# A two-helix minibinder against a methyl-accepting transducer domain

The target is a methyl-accepting transducer domain-containing protein from Pseudomonadaceae, and the sequence used here may be just one domain of it. The site is a long surface formed by two helical stretches, one near each end of the chain, with hydrophobic side chains and small residues flanked by charged ones.

Target sequence: MAYETSLKTDNTAQEGARVVQETVGVMQSLAGELNHAAEGINDVSQQSEVISSIVQTIRGIAEQTNLLALNAAIEAARAGEQGRGFAVVADEVRNLASRTSQATIKIVEVVQHNRLLAQGAVARMEASKDKAEQGVKLAGEAGRVILDIQDSARQVVHAISNYSSTLAR

Starting binder, 83 residues: PMGKLIKKIKEAGKLAQKIEDLIEEVEEIVEKIKESNDIEEIIEYLDKIQELLEEIIELLRELIKVLKKIKKLVKEINKEINN

Modelled complex:
């Protein structure tokens, strides 16, 4: 009973050690993959800031174009019939500038939404990395206890073997 | 004492199996994250990883408690044999 139970204890400890080592390996791999992914998402977030700056420049150009077209439309109206064709072009330019400005507003909204999503993803990656590190620490503690169990179980087996050998003498 | 030790060994084995199953789920989700090009999809996978990691951490705490009881019982048996 004690001999057989000590052998079972040793075998279970060996299997437990295997699972603990697998746990450490997977959690360390997870932490590495999350760090790599977070770097990629941060690079995308930096590119989004550049895009936002370019779009704001385009919006400014569209607003200036709208004002220039307004002035052209006013001057075409002052010229009467002689300015009629010029007025049509001025109105079309103004409409194009307005649609350009509206499009840039929508692009800024999409870029800001994507930036918030990226920030949320990075925060979750950091939280998952911290939990994986906690798991590695706990697995290490389990591994140390498993080694103590193996040592104690093998001492029981050795003590029983020595007693049996002494009696045979 | 021997019956109690056998019961605790079985508990440790069940906990280890549950941890292994959850670790395999984490591995599967990590592969899905690597293949994804959609940030919203990655966020959903990370939420799943958070849940799995919480379960693994709790099972590890339980495993440590059971292992400490096994360690104590084996030490008591060893003292009985050496005396």
């Amino acid at each position: 009973m004690a001999y057989e139970t000590s052998l079972k204890t040793d075998n279970t400890a060996q299997e437990g050690a295997r699972v603990v080592q697998e746990t450490v390996g997977v959690m360390q791999s997870l932490a590495g993959e999350l760090n790599h992914a977070a770097e990629g998402i941060n690079d995308v977030s930096q590119q989004s800031e550049v895009i936002s700056s370019i779009v704001q420049t385009i919006r400014g150009i569209a607003e200036q174009t709208n004002l220039l077209a307004l002035n052209a439309a006013i001057e075409a109206a002052r010229a009467g019939e002689q300015g009629r064709g010029f007025a049509v072009v001025a109105d079309e330019v103004r409409n194009l500038a307005s649609r350009t400005s509206q499009a840039t507003i929508k692009i800024v909204e999409v870029v800001q939404h994507n930036r918030l999503l990226a920030q949320g993803a990075v925060a979750r990656m950091e939280a998952s990395k911290d939990k994986a590190e906690q798991g590695v620490k706990l697995a290490g503690e389990a591994g140390r206890v498993i080694l103590d169990i193996q040592d104690s179980a093998r001492q029981v087996v050795h003590a029983i073997s020595n007693y049996s050998s002494t009696l045979a003498r | 004492p021997m019956g109690k030790l056998i019961k605790k060994i079985k508990e440790a084995g069940k906990l280890a199996q549950k941890i292994e199953d959850l670790i395999e789920e984490v591995e599967e989700i990590v592969e899905k994250i690597k293949e994804s090009n959609d940030i919203e999809e990655i966020i959903e996978y990370l939420d799943k990883i958070q849940e799995l990691l919480e379960e693994i951490i709790e099972l590890l705490r339980e495993l440590i408690k059971v292992l400490k009881k096994i360690k104590k019982l084996v030490k008591e048996i060893n003292k009985e044999i050496n005396n």

The binder's first helix lies along the target's N-terminal stretch, while its second mainly follows the C-terminal one. Every structure and binding effect described here is a computational prediction, not a measurement. Each design is made by editing the incumbent, the best binder so far, and is compared with it.

## The second helix and its neighbors across the interface

In a word, the prediction for Q50N/N78M is better. On the binder's second helix, Gln50 lies against target Ala127 and Lys131 and hydrogen-bonds to Ser128. The shorter Asn50 concentrates on that serine, keeping the bond and adding one to its backbone. Near the helix's end, Met78 gives up Asn78's hydrogen bond to target Gln155 and packs against both Gln155 and Val156. Either edit could be responsible, and both pass into the new incumbent.

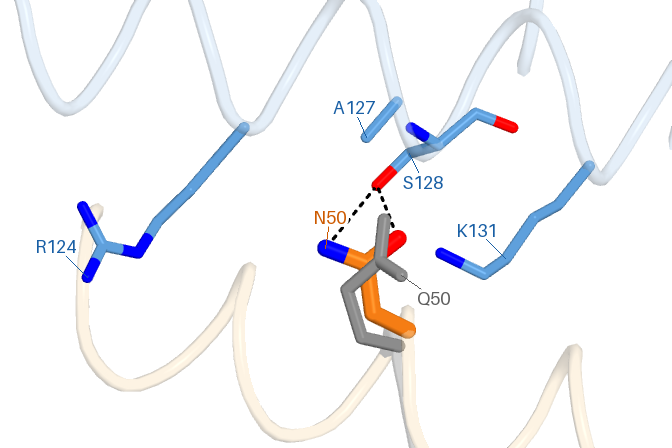
Q50N beside target Arg124, Ala127, Ser128 and Lys131, with the old side chain gray, the new one orange and target residues blue. Dashes in these pictures mark polar contacts in a single prediction; the text follows the consensus of the predictions, so the two can differ.

With R61K, the binder likely ranks alongside the incumbent. Arginine and lysine both rest on target Leu138 from the second helix, probably through the hydrocarbon stalk they have in common. Arg61 stays.

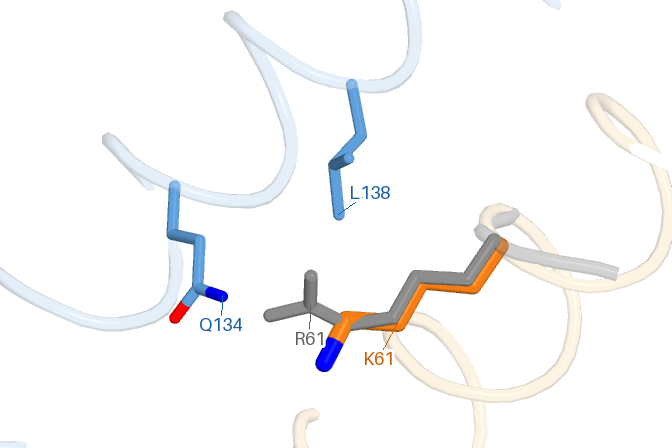
R61K with target Gln134 and Leu138.

Computed against the incumbent, N50V is strongly negative for binding. The edited binder has no reliably modelled placement on the target, so its contacts cannot be read. Valine's side chain cannot hydrogen-bond to target Ser128 as both glutamine and asparagine do, which suggests that this spot needs a polar partner. Asn50 is kept.

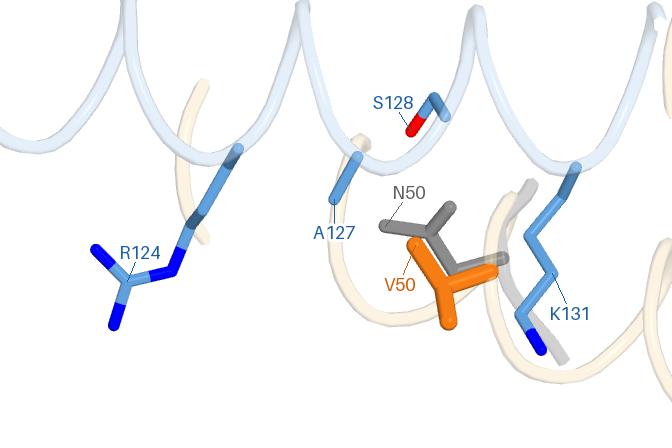
N50V with target Arg124, Ala127, Ser128 and Lys131.

Once I56V is in the sequence, predicted affinity is essentially unchanged. Valine is a methylene smaller but still reaches from the second helix to target Met27. Salt bridges from binder Lys34 to target Glu33 and from binder Glu54 to target Lys131 drop out, at no evident cost. The incumbent keeps Ile56.

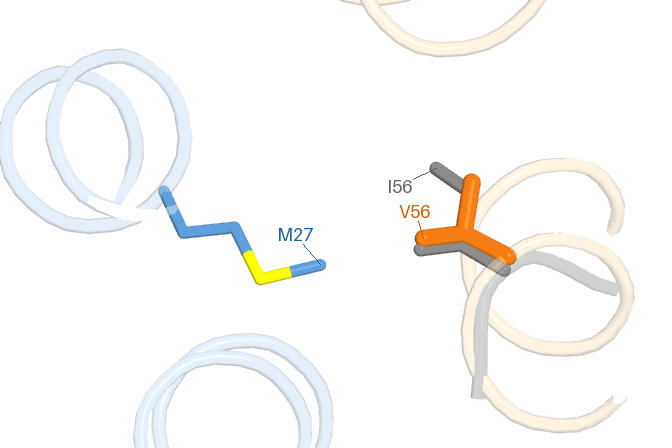
I56V with target Met27.

Consider D47K, which is predicted to hurt binding badly. Binder Asp47, early in the second helix, packs against target Arg124 and forms a salt bridge with it. With lysine, the model cannot settle on a trustworthy complex. Setting one positive charge against another is the likely cause, and the edit is discarded.

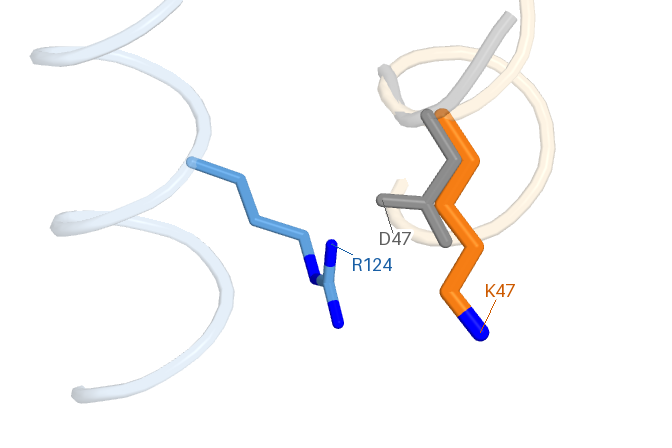
D47K with target Arg124.

For E54N/I81R, the computed verdict is very unfavorable. Binder Asn54 still touches target Lys131 but lacks the charge for Glu54's salt bridge. At the tip of the second helix, Ile81 sits on target Val156 and Ile160, whereas Arg81 finds no stable contact, and binder Ile77 also leaves Val156. Since I56V loses the same bridge harmlessly, the hydrophobic tip is the stronger suspect, though the pair does not separate the two. Neither edit is kept.

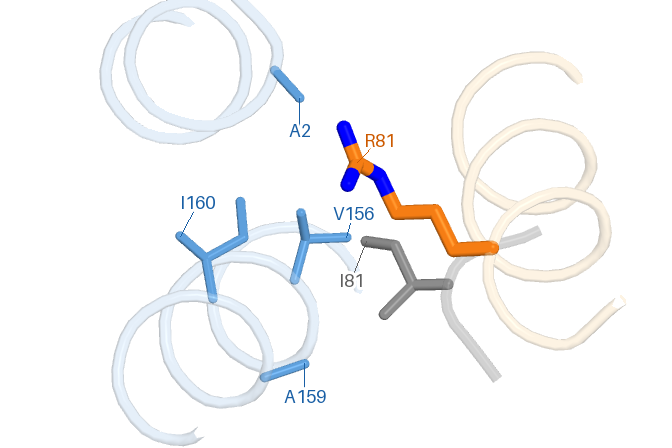
I81R with target Ala2, Val156, Ala159 and Ile160.

Summed up in a word, E40R is predicted to be worse. At the start of the second helix, glutamate and arginine both hydrogen-bond to target His113 and lean on Leu117, so the contacts do not explain the drop. The charge reversal may matter, but Glu40 stays without a clear structural reason.

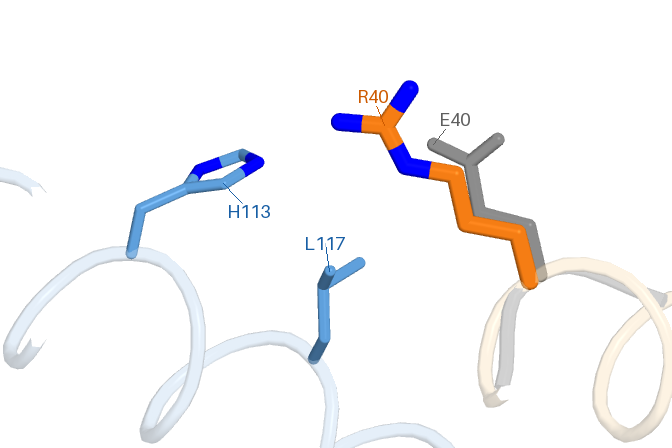
E40R with target His113 and Leu117.

With I57Y, the binder likely ranks far below the incumbent. Midway along the second helix, Ile57 fits against target Lys131, Gln134 and Leu138, and tyrosine retains only the last two. Farther away, binder Asn50 loses its bond to the target Ser128 backbone, while binder Ile43 and Asp47 lose packing on target Leu117 and Arg124. The ring may be too bulky to let the helix lie close. Ile57 remains.

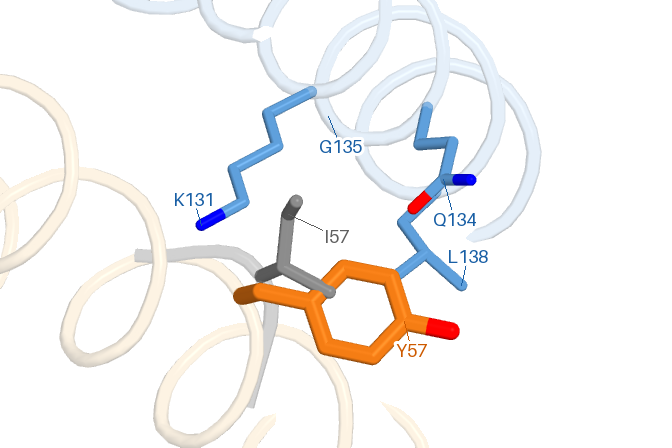
I57Y with target Lys131, Gln134, Gly135 and Leu138.

Set against the incumbent, D47E computes as negative for binding. Glutamate preserves the salt bridge to target Arg124 but not aspartate's packing against it. Binder Asn50 gains contact with target Lys131 and loses its backbone bond to Ser128. Length therefore seems to matter as well as charge, and Asp47 is retained.

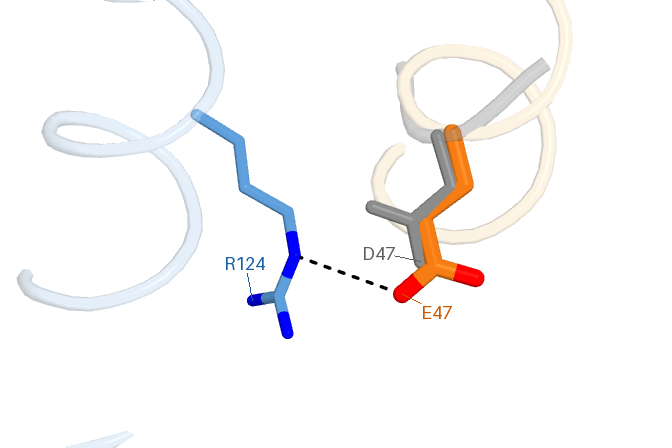
D47E with target Arg124.

## Where the second helix meets target Met27 and Leu30

Once L53I is in place, modelled affinity is lower. Binder Leu53 spans the target's two stretches, touching Leu30 on one and Ser128 and Lys131 on the other. Isoleucine keeps Lys131 but trades Leu30 and Ser128 for Met27, and binder Asn50's backbone bond again disappears. The two side chains are isomers, so the fault probably lies in branching closer to the backbone. Leu53 stays.

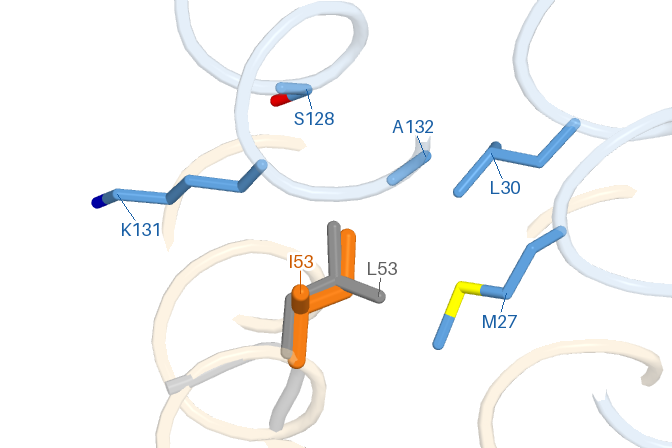
L53I with target Met27, Leu30, Ser128, Lys131 and Ala132.

Next consider I49S, which hurts predicted binding. Binder Ile49 packs against target Leu30, which the small, polar serine only grazes, and binder Ile56 loses target Met27. New contacts from binder Val26 and Val30 to target Val26 and Leu30 apparently do not make up for the missing hydrophobic cover. Ile49 is kept.

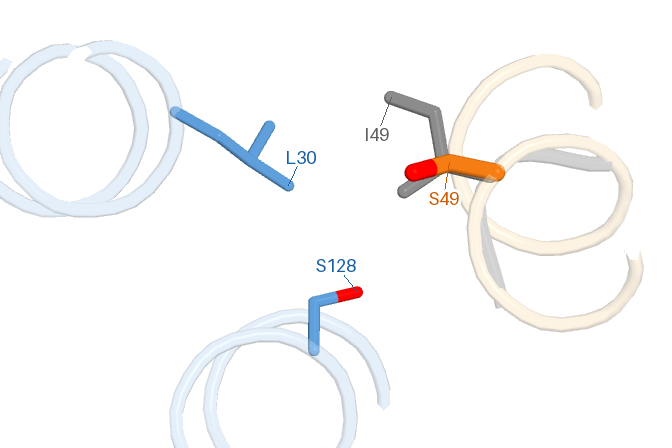
I49S with target Leu30 and Ser128.

## The first helix and the target's N-terminal stretch

Looking at I9T, the predicted verdict is favorable. Binder Ile9 lies on target Thr9 and Thr12. Threonine has similar branching but carries a hydroxyl, and it hydrogen-bonds to target Thr9 while packing on Lys8 and Thr12. Binder Ile6 also picks up target Thr5. A partly polar residue plausibly suits this threonine-rich patch, and the edit joins the incumbent.

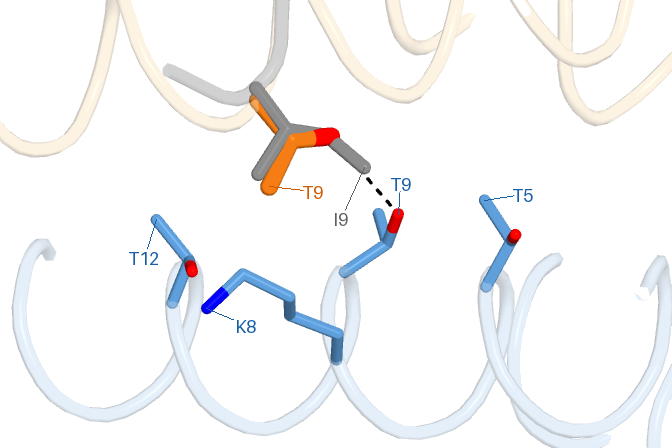
I9T with target Thr5, Lys8, Thr9 and Thr12.

The short summary of A16Y is much better predicted binding. Binder Ala16 only brushes target Val19, whereas tyrosine spreads across target Thr12, Glu15 and Gly16. Glycine has no side chain, so it probably leaves a hollow in the target helix that a flat ring can cover. This design becomes the incumbent.

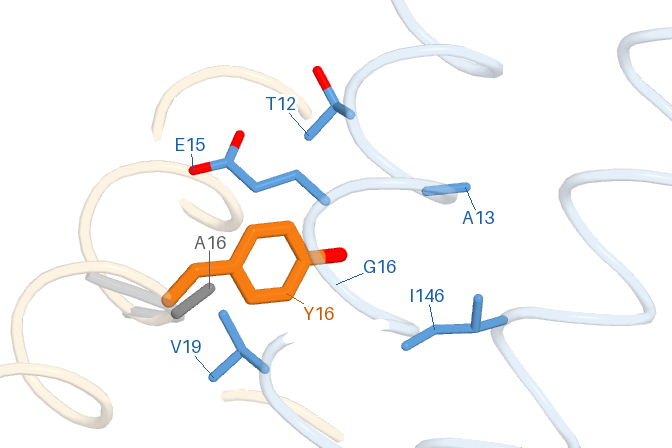
A16Y with target Thr12, Ala13, Glu15, Gly16, Val19 and Ile146.

## Along the second helix, from target Leu117 to Ile160

With R61K, now alongside Thr9 and Tyr16, the binder likely ranks level with the incumbent. Lysine again takes over arginine's contact with target Leu138. Binder Tyr16 and Met78 gain contacts with target Val19 and Ala159, without apparent benefit. Arg61 remains.

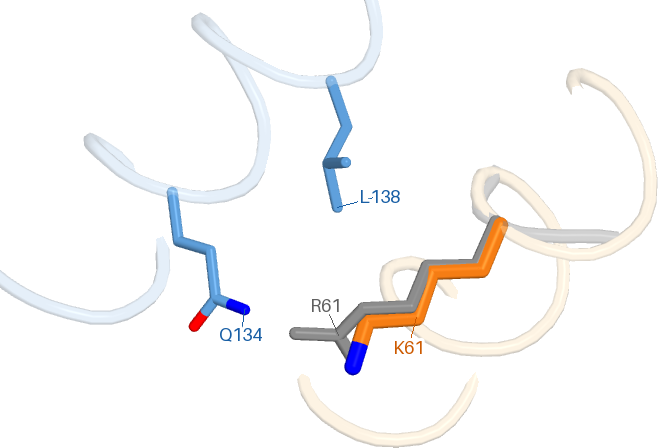
R61K with target Gln134 and Leu138.

Compared with the incumbent, I43V/D47S computes as strongly negative for binding. Binder Val43 keeps target Ala121 and Arg124 but falls short of Leu117, which Ile43 reaches. Binder Ser47 offers Arg124 a hydrogen bond in place of a salt bridge and packing, and binder Asn50 loses its backbone bond to target Ser128. The result fits the earlier preference for aspartate, although the valine may share the blame. Both edits are dropped.

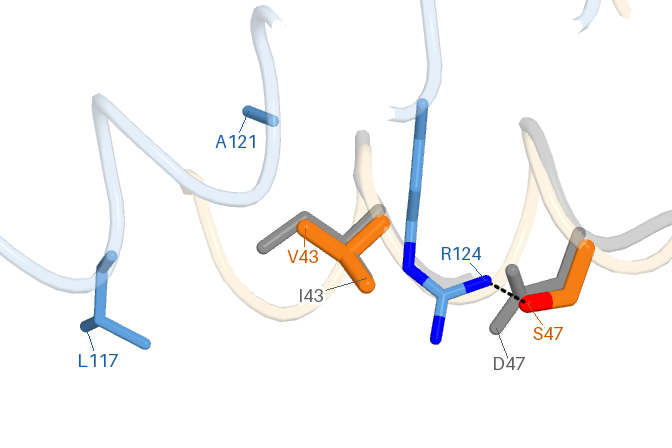
I43V/D47S with target Leu117, Ala121 and Arg124.

Once L67G is in the sequence, expected affinity is about the same. Binder Leu67 packs on target Ala142, Val145, Ile146 and Ile149, while glycine hardly meets Val145 and Ile149. Losing so much side chain would usually be costly. Binder Tyr16 now reaches target Ile146 and Val19, which may compensate. With no gain, Leu67 stays.

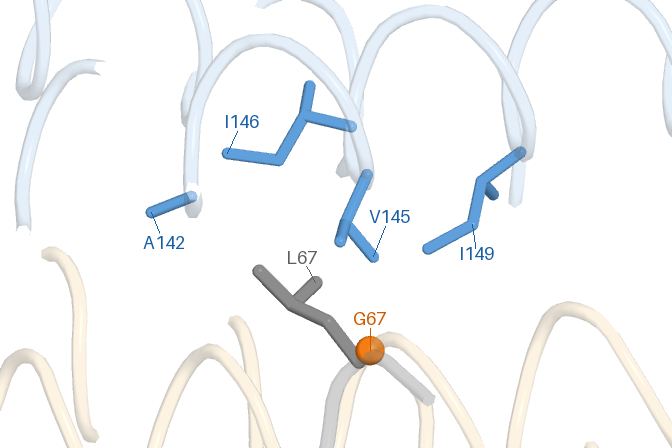
L67G with target Ala142, Val145, Ile146 and Ile149.

As for I70F/I81F, the modelled verdict is very unfavorable. Binder Phe70 keeps Ile70's contact with target Ile149 and extends to target Thr9 and Thr12, while binder Thr9 loses its hydrogen bond. Binder Phe81 touches target Ala2 instead of the Val156 and Ile160 that Ile81 covers. Crowding at one position, lost packing at the other, or both could explain the result. Neither edit is kept.

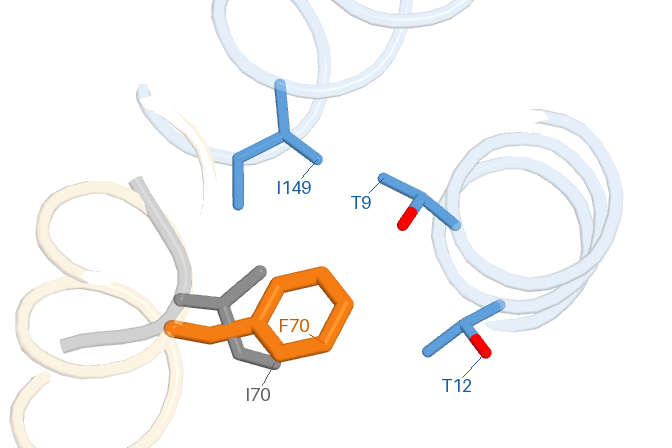
I70F with target Thr9, Thr12 and Ile149.

## The whole interface

The best design overall carries I9T/A16Y/Q50N/N78M. It is predicted to bind far better than the starting binder, and its interface is modelled with confidence.

Final binder: PMGKLIKKTKEAGKLYQKIEDLIEEVEEIVEKIKESNDIEEIIEYLDKINELLEEIIELLRELIKVLKKIKKLVKEIMKEINN

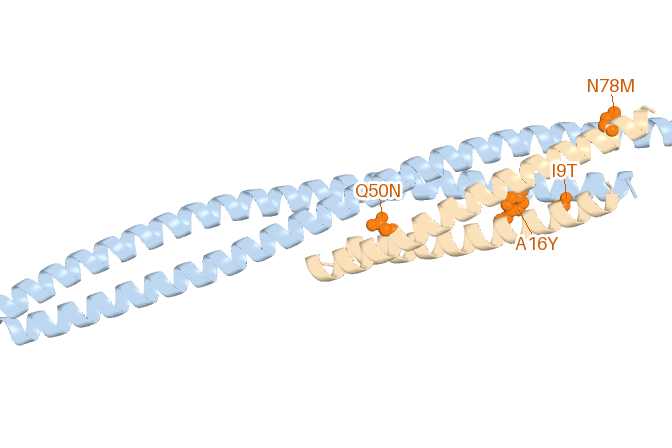
The final complex, with the target pale blue, the binder pale orange and side chains that differ from the start as orange spheres.

On the binder's first helix, the predictions favor a large aromatic residue at 16, over target Gly16, and a small hydroxyl-bearing residue at 9, beside target Thr9. On the second helix, they favor short, closely matched polar side chains: Asp47 against target Arg124 and Asn50 against target Ser128. A positive charge or a longer acid at 47, valine at 50 and arginine in place of Glu40 are all predicted to weaken binding.

Around these polar contacts, the predictions favor aliphatic side chains of the right shape: Ile49 and Leu53 on target Leu30, and Ile57 against target Lys131, Gln134 and Leu138. They argue against serine at 49, isoleucine at 53 and tyrosine at 57. Ile43, Ile70, Met78 and Ile81 also look worth keeping, although each is changed only as part of a pair. Binder positions 56 and 61 tolerate conservative swaps, and 67 tolerates even glycine with Tyr16 present. Overall, the models favor adding bulk where the target leaves room, while preserving the close fit at target Arg124 and Ser128.